Scientist: The target is a carrier domain-containing protein from Actinomycetes, possibly just one domain of it, and the binder is an antibody Fv.

Target sequence: MHAEDARAELRQQIFSLLTEVAGGVLENQTIEADTEFPETGMSSIEYLALIEKIETKLDVFIDLEENEDLTTVDKFCDYLLEQVPSA

Starting heavy and light chains: VH: EVQLVQSGAEVKKPGSSVKVSCKASGGSLTNIEISWVRQAPGQGLEWMGAIGLEKGTANYAQKFQGRVTITADESTSTAYMELSSLRSEDTAVYYCARPEFGKLALQYWGQGTLVTVSS VL: NFMLTQPHSVSESPGKTVTISCTRSSGSFGRAGVQWYQQRPGSAPTTVIYENNKRPSGVPDRFSGSIDSSSNSASLTISGLKTEDEADYYCQSEDFSLNALVFGGGTKLTVL

Predicted starting complex, target first:
């Protein structure tokens, strides 16, 4: 699987999880991969629920103290592709 | 310096409504979230609901669903909590409180607004 | 839906150590974690522990927090107890499925 295909799959997974945790709050707007979560009205609870879902789904740990700028789908993709070894 | 300043104390009759305001000021104020927490005399803290000021979307504790309305005015950085059909057991101090985005603790608290419901 | 259960009151002498428990009735704490607030009479609460075991600036290191997964409980521990620590203490966590905050019932700490 090429890096571009892996990134696209990861992006889709993160969008799916985002819809699970914040669908009601975000249903009135289009979320792009570069949309900043704080600007959408996402709550802190919804943000942390997203983190937990990503960690469970991908079996990873996200160190939020070192990564306080994980505020878009693209930033999560960048971070996770660096943390999760390629198959 | 972030501050939350609430409207003053209120005395209300049973069956009426009260609307408490909470104005956020100071610091960098993007993406303000405001929670409402009440405390009856001698009792514990009880979360009522929350709102994000930018989108004005509120969510509520199940206990207060149907009686509480939380709204916001982004242009003045102010949240409002309105509680209807007041009863004597609604006598409490009503706090607004705010986390930083992505943080868990309610880091900033208003001074509290005493609402007394008596005939 | 879960509850956080705290003892109604605890007491201990100055200089000693006290532990206040907070038991979660269902589900794990997870990323929600636990926050602890101190409230003195007539004042708004202030944070003494966040994210299980972290202290805000200005909170003395004699305040500490922990989670015990086997009992599904959190603990606030105050060592070197001072009379100024006499207050009500609340634990708090989050219900991610309801997008809601949940408070414990509160614990009155008396320093005798």

Where does the antibody sit?

Colleague: On a helix and its flanking loops, roughly target Phe37 to Glu68, where hydrophobic side chains lie among serines and glutamates. Numbering runs sequentially along each chain rather than following an antibody scheme. Every structure and binding outcome here is computed, not measured.

Scientist: With the starting design as the parent sequence, what is the expected outcome of heavy K55S?

Colleague: Probably unchanged binding. Heavy Lys55, in CDR-H2, rests against target Thr40 and Gly41. The shorter serine only grazes them, so that contact seems to contribute little. The parent sequence stays unless a mutant improves on it.

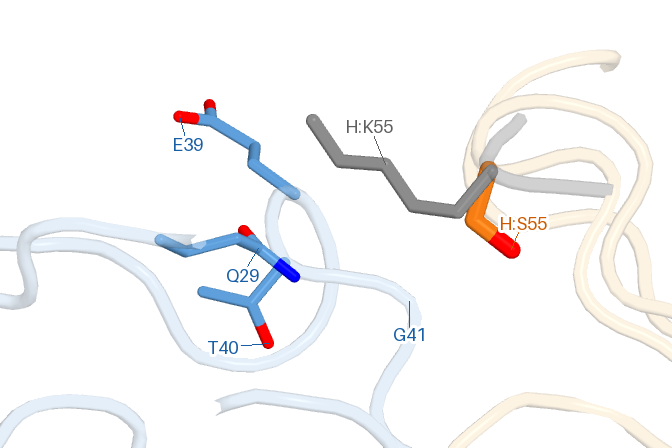
Heavy K55S, with the old side chain in gray, the new one in orange, and target Gln29, Glu39, Thr40 and Gly41 in blue. Here and below, any dashes link polar atoms that lie close in one sampled model; only those that persist from model to model count as bonds in the text.

Scientist: Does heavy K55Y gain or lose affinity?

Colleague: Neither; predicted affinity is conserved. Tyrosine keeps the contacts with target Thr40 and Gly41, reaches Glu39 and hydrogen-bonds to its backbone. Extra contact with this loop brings no evident benefit.

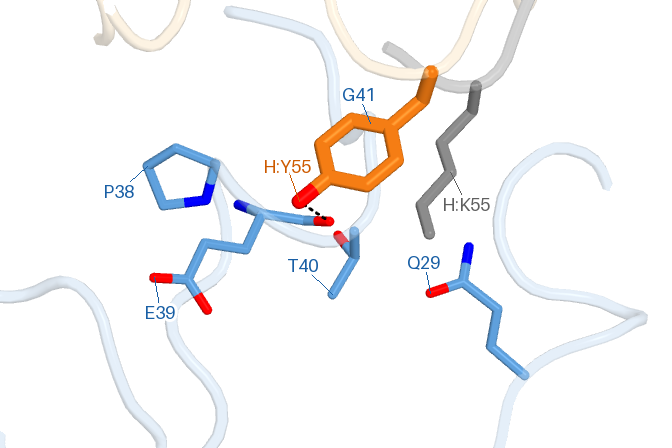
Heavy K55Y beside target Pro38, Glu39, Thr40 and Gly41.

Scientist: Would binding suffer with light D95A?

Colleague: No, it is predicted to hold steady. Light Asp95, in CDR-L3, only brushes target Ile45, and alanine makes no lasting contact, so there is apparently little to lose.

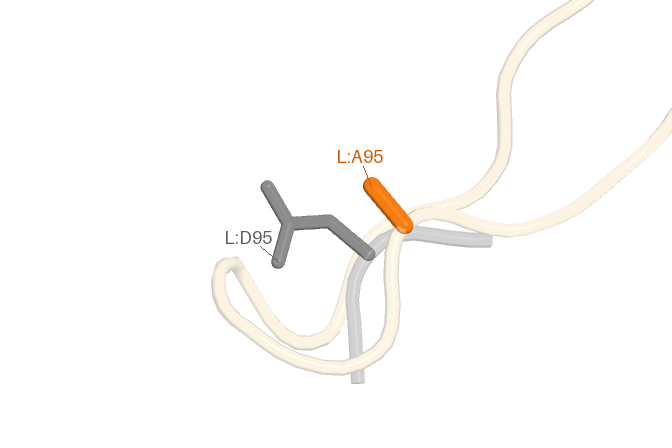
Light D95A, with no target residue near enough to draw.

Scientist: What should we expect from heavy E33L?

Colleague: Greatly diminished binding is predicted. Heavy Glu33, in CDR-H1, lies against target Ser43 and hydrogen-bonds to both the backbone and side chain of Ser44. With leucine, the complex cannot be modelled reliably. A carboxylate suits the exposed backbone amides at the start of a helix, and leucine's inability to accept hydrogen bonds probably explains the loss.

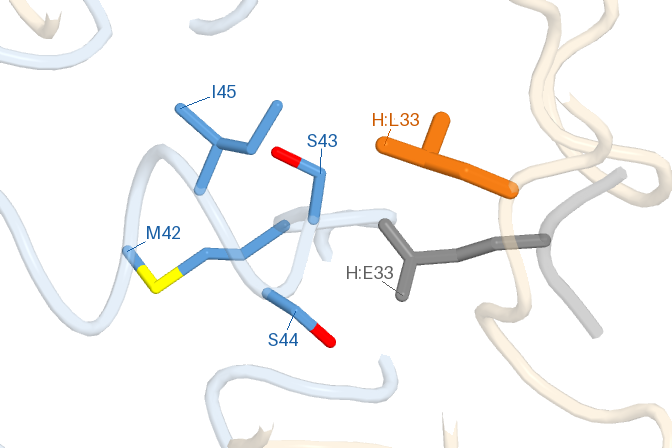
Heavy E33L with target Met42, Ser43, Ser44 and Ile45.

Scientist: Does light R31E gain or lose affinity against the parent sequence?

Colleague: It loses predicted affinity. Light Arg31, in CDR-L1, forms a salt bridge with target Glu55, hydrogen-bonds to the Ile62 backbone, and lies along Ile51, Glu52 and Leu64. Its own backbone also bonds to Glu52. The mutant has no dependable placement, but repulsion between the new glutamate and this acidic patch is a likely cause.

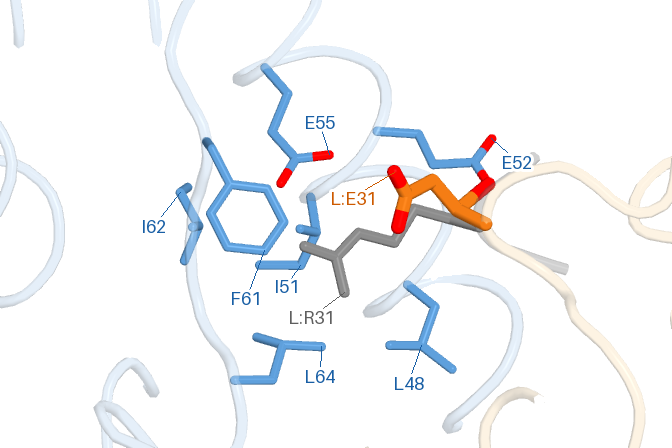
Light R31E among target Ile51, Glu52, Glu55, Ile62 and Leu64.

Scientist: If heavy F101I were made, would binding suffer?

Colleague: No, modelled binding stays about level. Heavy Phe101, in CDR-H3, sits against target Pro38 and Tyr47. Isoleucine keeps no stable contact, and the backbone hydrogen bond from heavy Gly102 to target Ser44 also disappears. The contacts don't explain why this is tolerated.

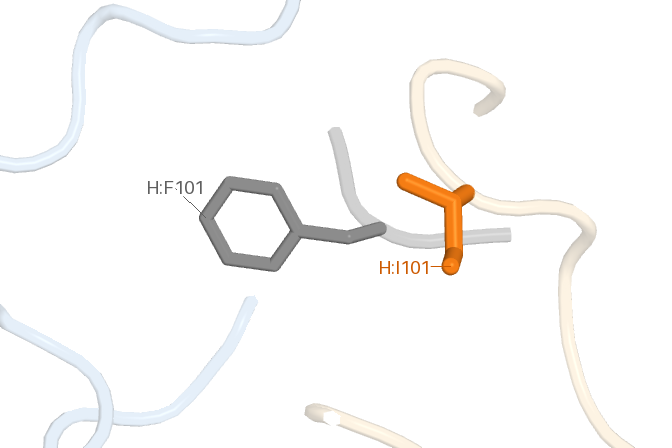
Heavy F101I, with the old binder overlaid on the new pose and no target residue close enough to show.

Scientist: What is the likely outcome of light R31F?

Colleague: Much weaker predicted binding, with no trustworthy bound arrangement. Phenylalanine can replace neither the salt bridge to target Glu55 nor the hydrogen bond to Ile62. That may matter in this parent sequence, though the cause is uncertain without a reliable structure.

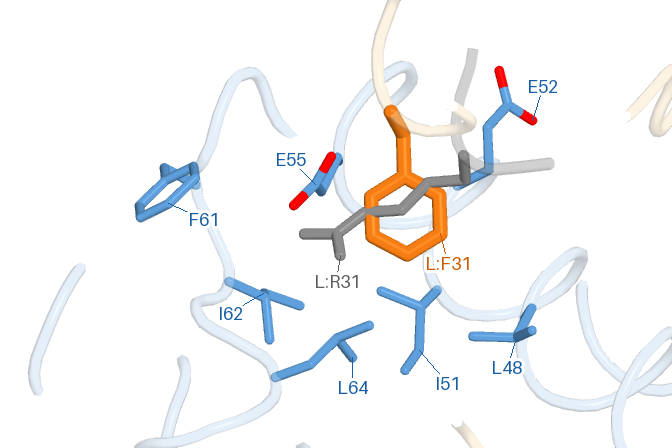
Light R31F with target Ile51, Glu52, Glu55, Ile62 and Leu64.

Scientist: Is affinity gained or lost with heavy T57F?

Colleague: Neither, by prediction. Heavy Thr57, in CDR-H2, has no persistent target contact, while the larger ring reaches target Asn28. That polar residue lies outside the main site and probably offers a hydrophobic ring little.

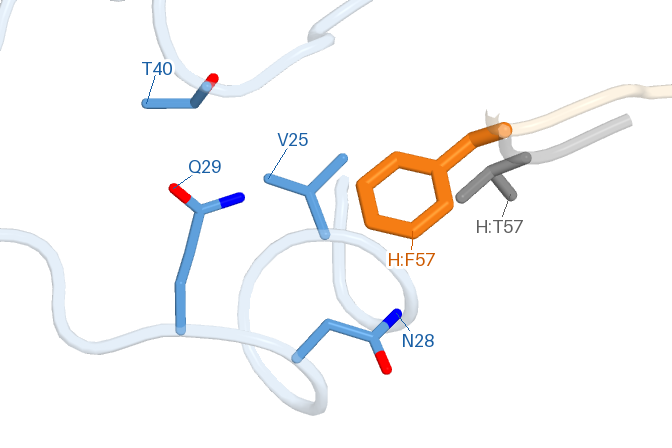
Heavy T57F near target Val25, Asn28, Gln29 and Thr40.

Scientist: Would heavy N31S hurt binding?

Colleague: No, it is expected to hold. At this CDR-H1 position, serine meets target Pro38 as asparagine does, so either small polar residue seems adequate. Light Leu101 loses contact with target Ile45 at no apparent cost.

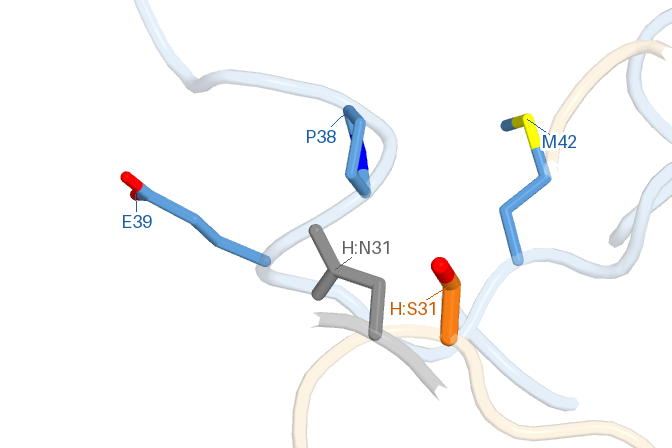
Heavy N31S beside target Pro38, Glu39 and Met42.

Scientist: What is the expected outcome of light R31T?

Colleague: Probably unchanged binding. Threonine still touches target Ile51 and Leu64, and a hydrogen bond to Glu55 replaces the salt bridge. Elsewhere, light Ala32 meets target Leu48, heavy Lys55 leaves target Thr40 and Gly41, and light Glu51 is no longer near the like-charged target Glu65. These changes may balance, and a positive charge here seems dispensable.

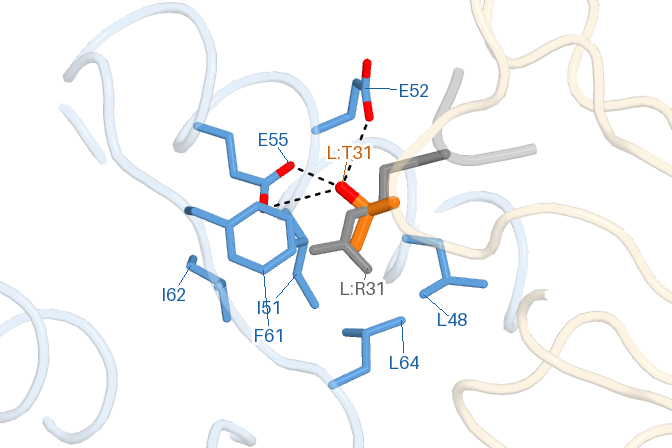
Light R31T with target Leu48, Ile51, Glu55 and Leu64.

Scientist: Does the light F96Y mutant gain or lose affinity?

Colleague: Neither; computed affinity is much the same. Light Phe96, in CDR-L3, covers Ile45, Leu48, Ala49 and Glu52 on the target helix. Tyrosine preserves this and adds a hydrogen bond to Glu52, which may only repay the cost of displacing water.

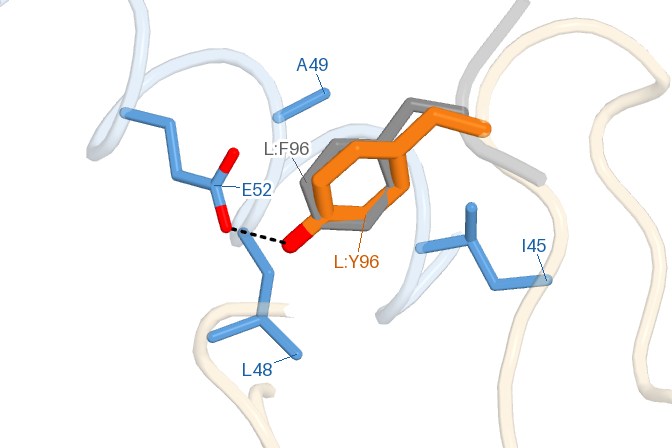
Light F96Y against target Ile45, Leu48, Ala49 and Glu52.

Scientist: If heavy P99Q were made, would binding suffer?

Colleague: No, predicted binding improves greatly, and this mutant becomes the parent sequence. Both proline and glutamine at this CDR-H3 position merely skim target Ser44. However, heavy Phe101 gains contact with target Phe37 and Ser44, while light Arg31 trades target Ile51 for Phe61. The effect looks indirect: removing proline's backbone constraint may let the loop settle better.

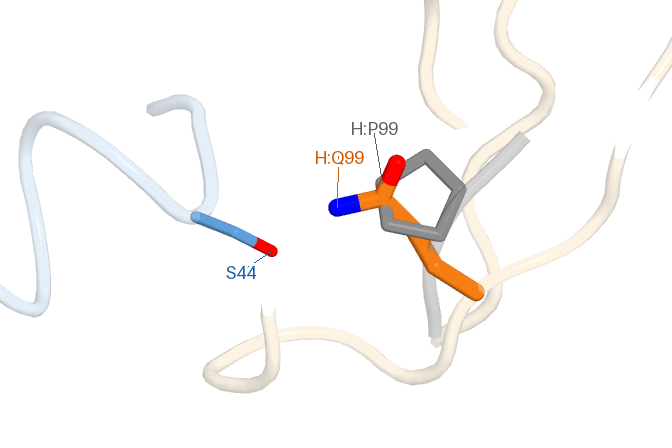
Heavy P99Q near target Ser44.

Scientist: What do the predictions say about heavy F101H?

Colleague: Probably diminished binding. Heavy Phe101 now nestles among target Phe37, Pro38, Met42, Ser43, Ser44 and Tyr47. Histidine hydrogen-bonds to the Met42 backbone but gives up packing with Phe37, Met42 and Ser44. Light Arg31 also shifts its packing from target Glu55 and Phe61 to Ile51. In this parent sequence, the largely hydrophobic patch seems to prefer the larger, nonpolar ring.

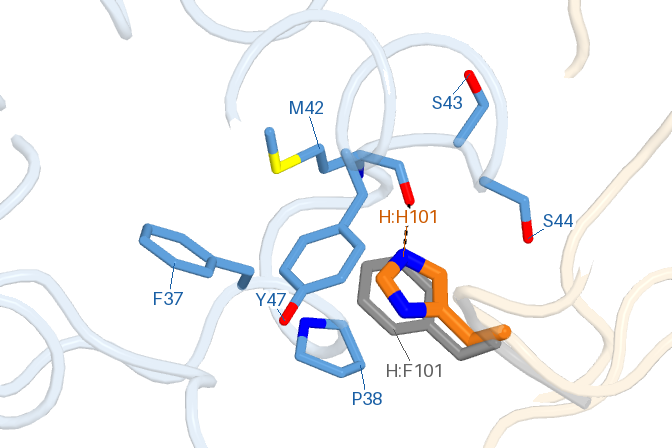
Heavy F101H among target Phe37, Pro38, Met42, Ser43, Ser44 and Tyr47.

Scientist: Does heavy K103Q raise or lower affinity?

Colleague: Neither; it is predicted to be conserved. Heavy Lys103, in CDR-H3, makes only glancing contact with target Ser44 and Glu68, and glutamine with Ser44 alone. There is no salt bridge to lose, which may be why the charge matters little. Light Arg31 exchanges target Phe61 for Ile51 and Leu64.

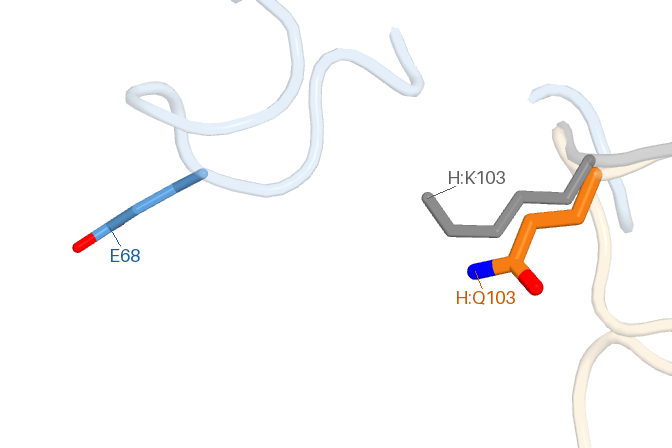
Heavy K103Q near target Glu68.

Scientist: Would binding suffer with heavy K55S in the current parent sequence?

Colleague: No, it is predicted to improve, and the edit is carried forward with heavy P99Q. Lysine and serine both only brush the target loop around Glu39 and Gly41. Light Glu94 gains target Ile45, light Arg31 moves from target Phe61 to Leu64, and light Phe96 swaps target Leu48 and Glu52 for Val21. These shifts don't clearly explain the gain, but an edit that is neutral in one background can evidently help in another.

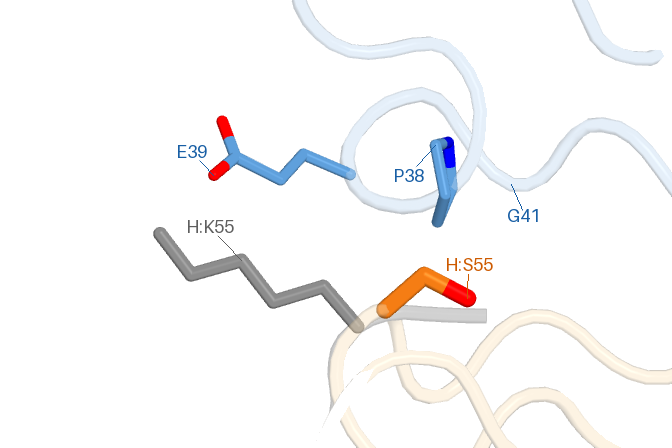
Heavy K55S beside target Pro38, Glu39 and Gly41.

Scientist: What is expected of heavy Q99V?

Colleague: Probably no change in binding, so glutamine stays. Valine likewise hardly reaches target Ser44. Light Phe96 returns from target Val21 to Leu48 and Glu52, while heavy Leu104 loses target Ser44 and light Arg31 loses target Leu64. That such different side chains serve equally suggests the earlier gain comes from removing proline.

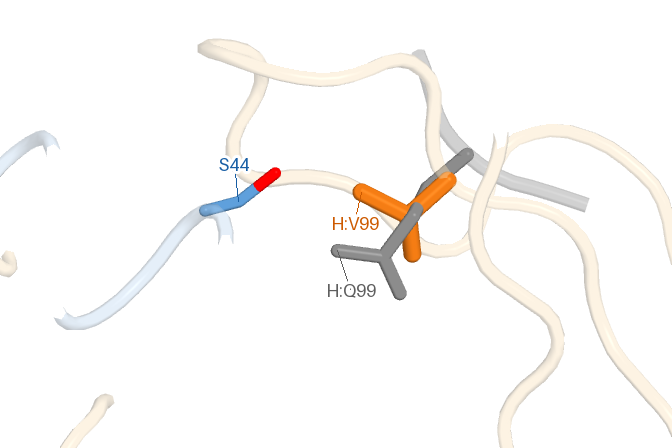
Heavy Q99V near target Ser44.

Scientist: Does light R31F gain or lose affinity in this background?

Colleague: Neither; modelled affinity holds, and arginine stays. The polar bonds to target Glu55 and Ile62 go, but the ring lies against Leu48, Ile51, Glu52 and Leu64. Light Phe96 exchanges target Val21 and Glu46 for Leu48 and Glu52, and light Glu94 loses target Ile45. Given this edit's earlier large penalty, the heavy-chain edits may make the interface more forgiving.

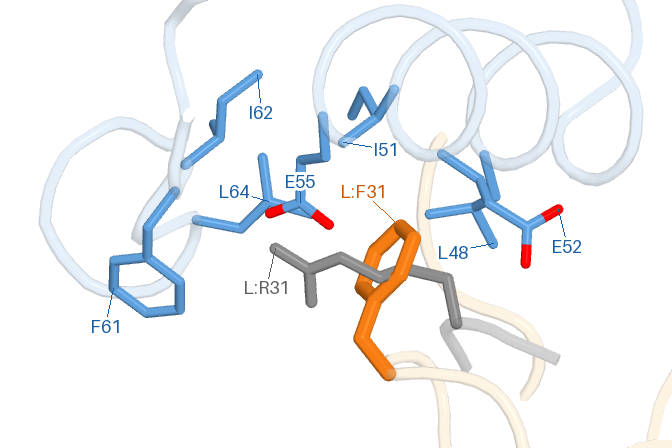
Light R31F among target Leu48, Ile51, Glu52, Glu55 and Leu64.

Scientist: If light E94A were made, would binding suffer?

Colleague: No, predicted binding improves, and the edit is kept. Both residues at this CDR-L3 position touch target Ile45, but alanine does so without bringing a negative charge to a hydrophobic side chain on an acidic target, a plausible reason for the gain. Light Phe96 again moves from target Val21 and Glu46 to Leu48 and Glu52, and light Arg31 loses target Leu64.

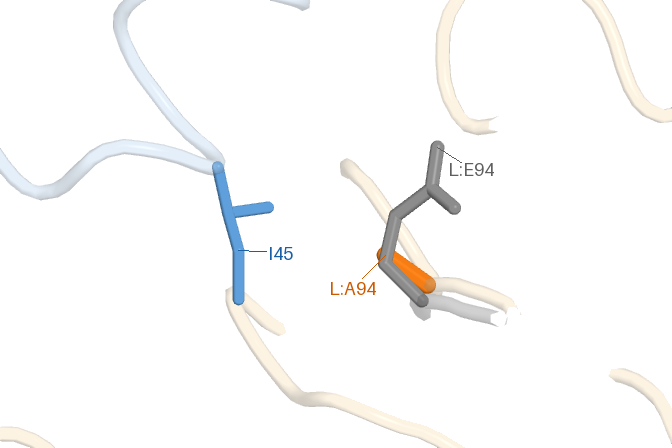
Light E94A against target Ile45.

Scientist: Which design is best overall?

Colleague: The one with heavy K55S/P99Q and light E94A. It is predicted to bind far better than the start, and its interface is modelled with confidence.

Its sequence: VH: EVQLVQSGAEVKKPGSSVKVSCKASGGSLTNIEISWVRQAPGQGLEWMGAIGLESGTANYAQKFQGRVTITADESTSTAYMELSSLRSEDTAVYYCARQEFGKLALQYWGQGTLVTVSS VL: NFMLTQPHSVSESPGKTVTISCTRSSGSFGRAGVQWYQQRPGSAPTTVIYENNKRPSGVPDRFSGSIDSSSNSASLTISGLKTEDEADYYCQSADFSLNALVFGGGTKLTVL

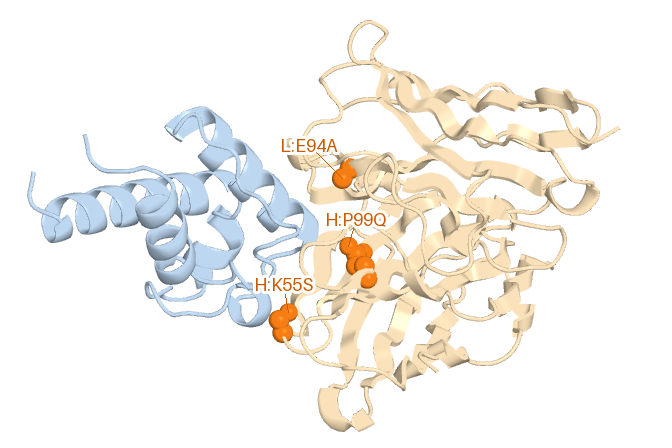
The whole final complex, with the target in pale blue, the binder in pale orange, and side chains that differ from the start as orange spheres.

Scientist: What does this target want from a binder?

Colleague: The predictions favor hydrogen bonds at the start of the target helix. Target Ser44 is held by the heavy Glu33 carboxylate and the backbones of heavy Glu100 and Gly102, while light Asn99 bonds to target Ser43 and Glu46. Around these they favor nonpolar packing: heavy Phe101 against target Phe37, Pro38 and Tyr47, heavy Leu104 and an aromatic ring at light position 96 over target Ile45 and Leu48, and a small, uncharged residue at light position 94.

Facing target Glu55, light position 31 does well with arginine or threonine, whereas phenylalanine is tolerated only with the heavy-chain edits in place. Heavy position 99 does better without proline, and serine at heavy position 55 helps once glutamine replaces that proline. The predictions argue against leucine at heavy position 33, histidine at heavy position 101, and glutamate at light positions 31 and 94.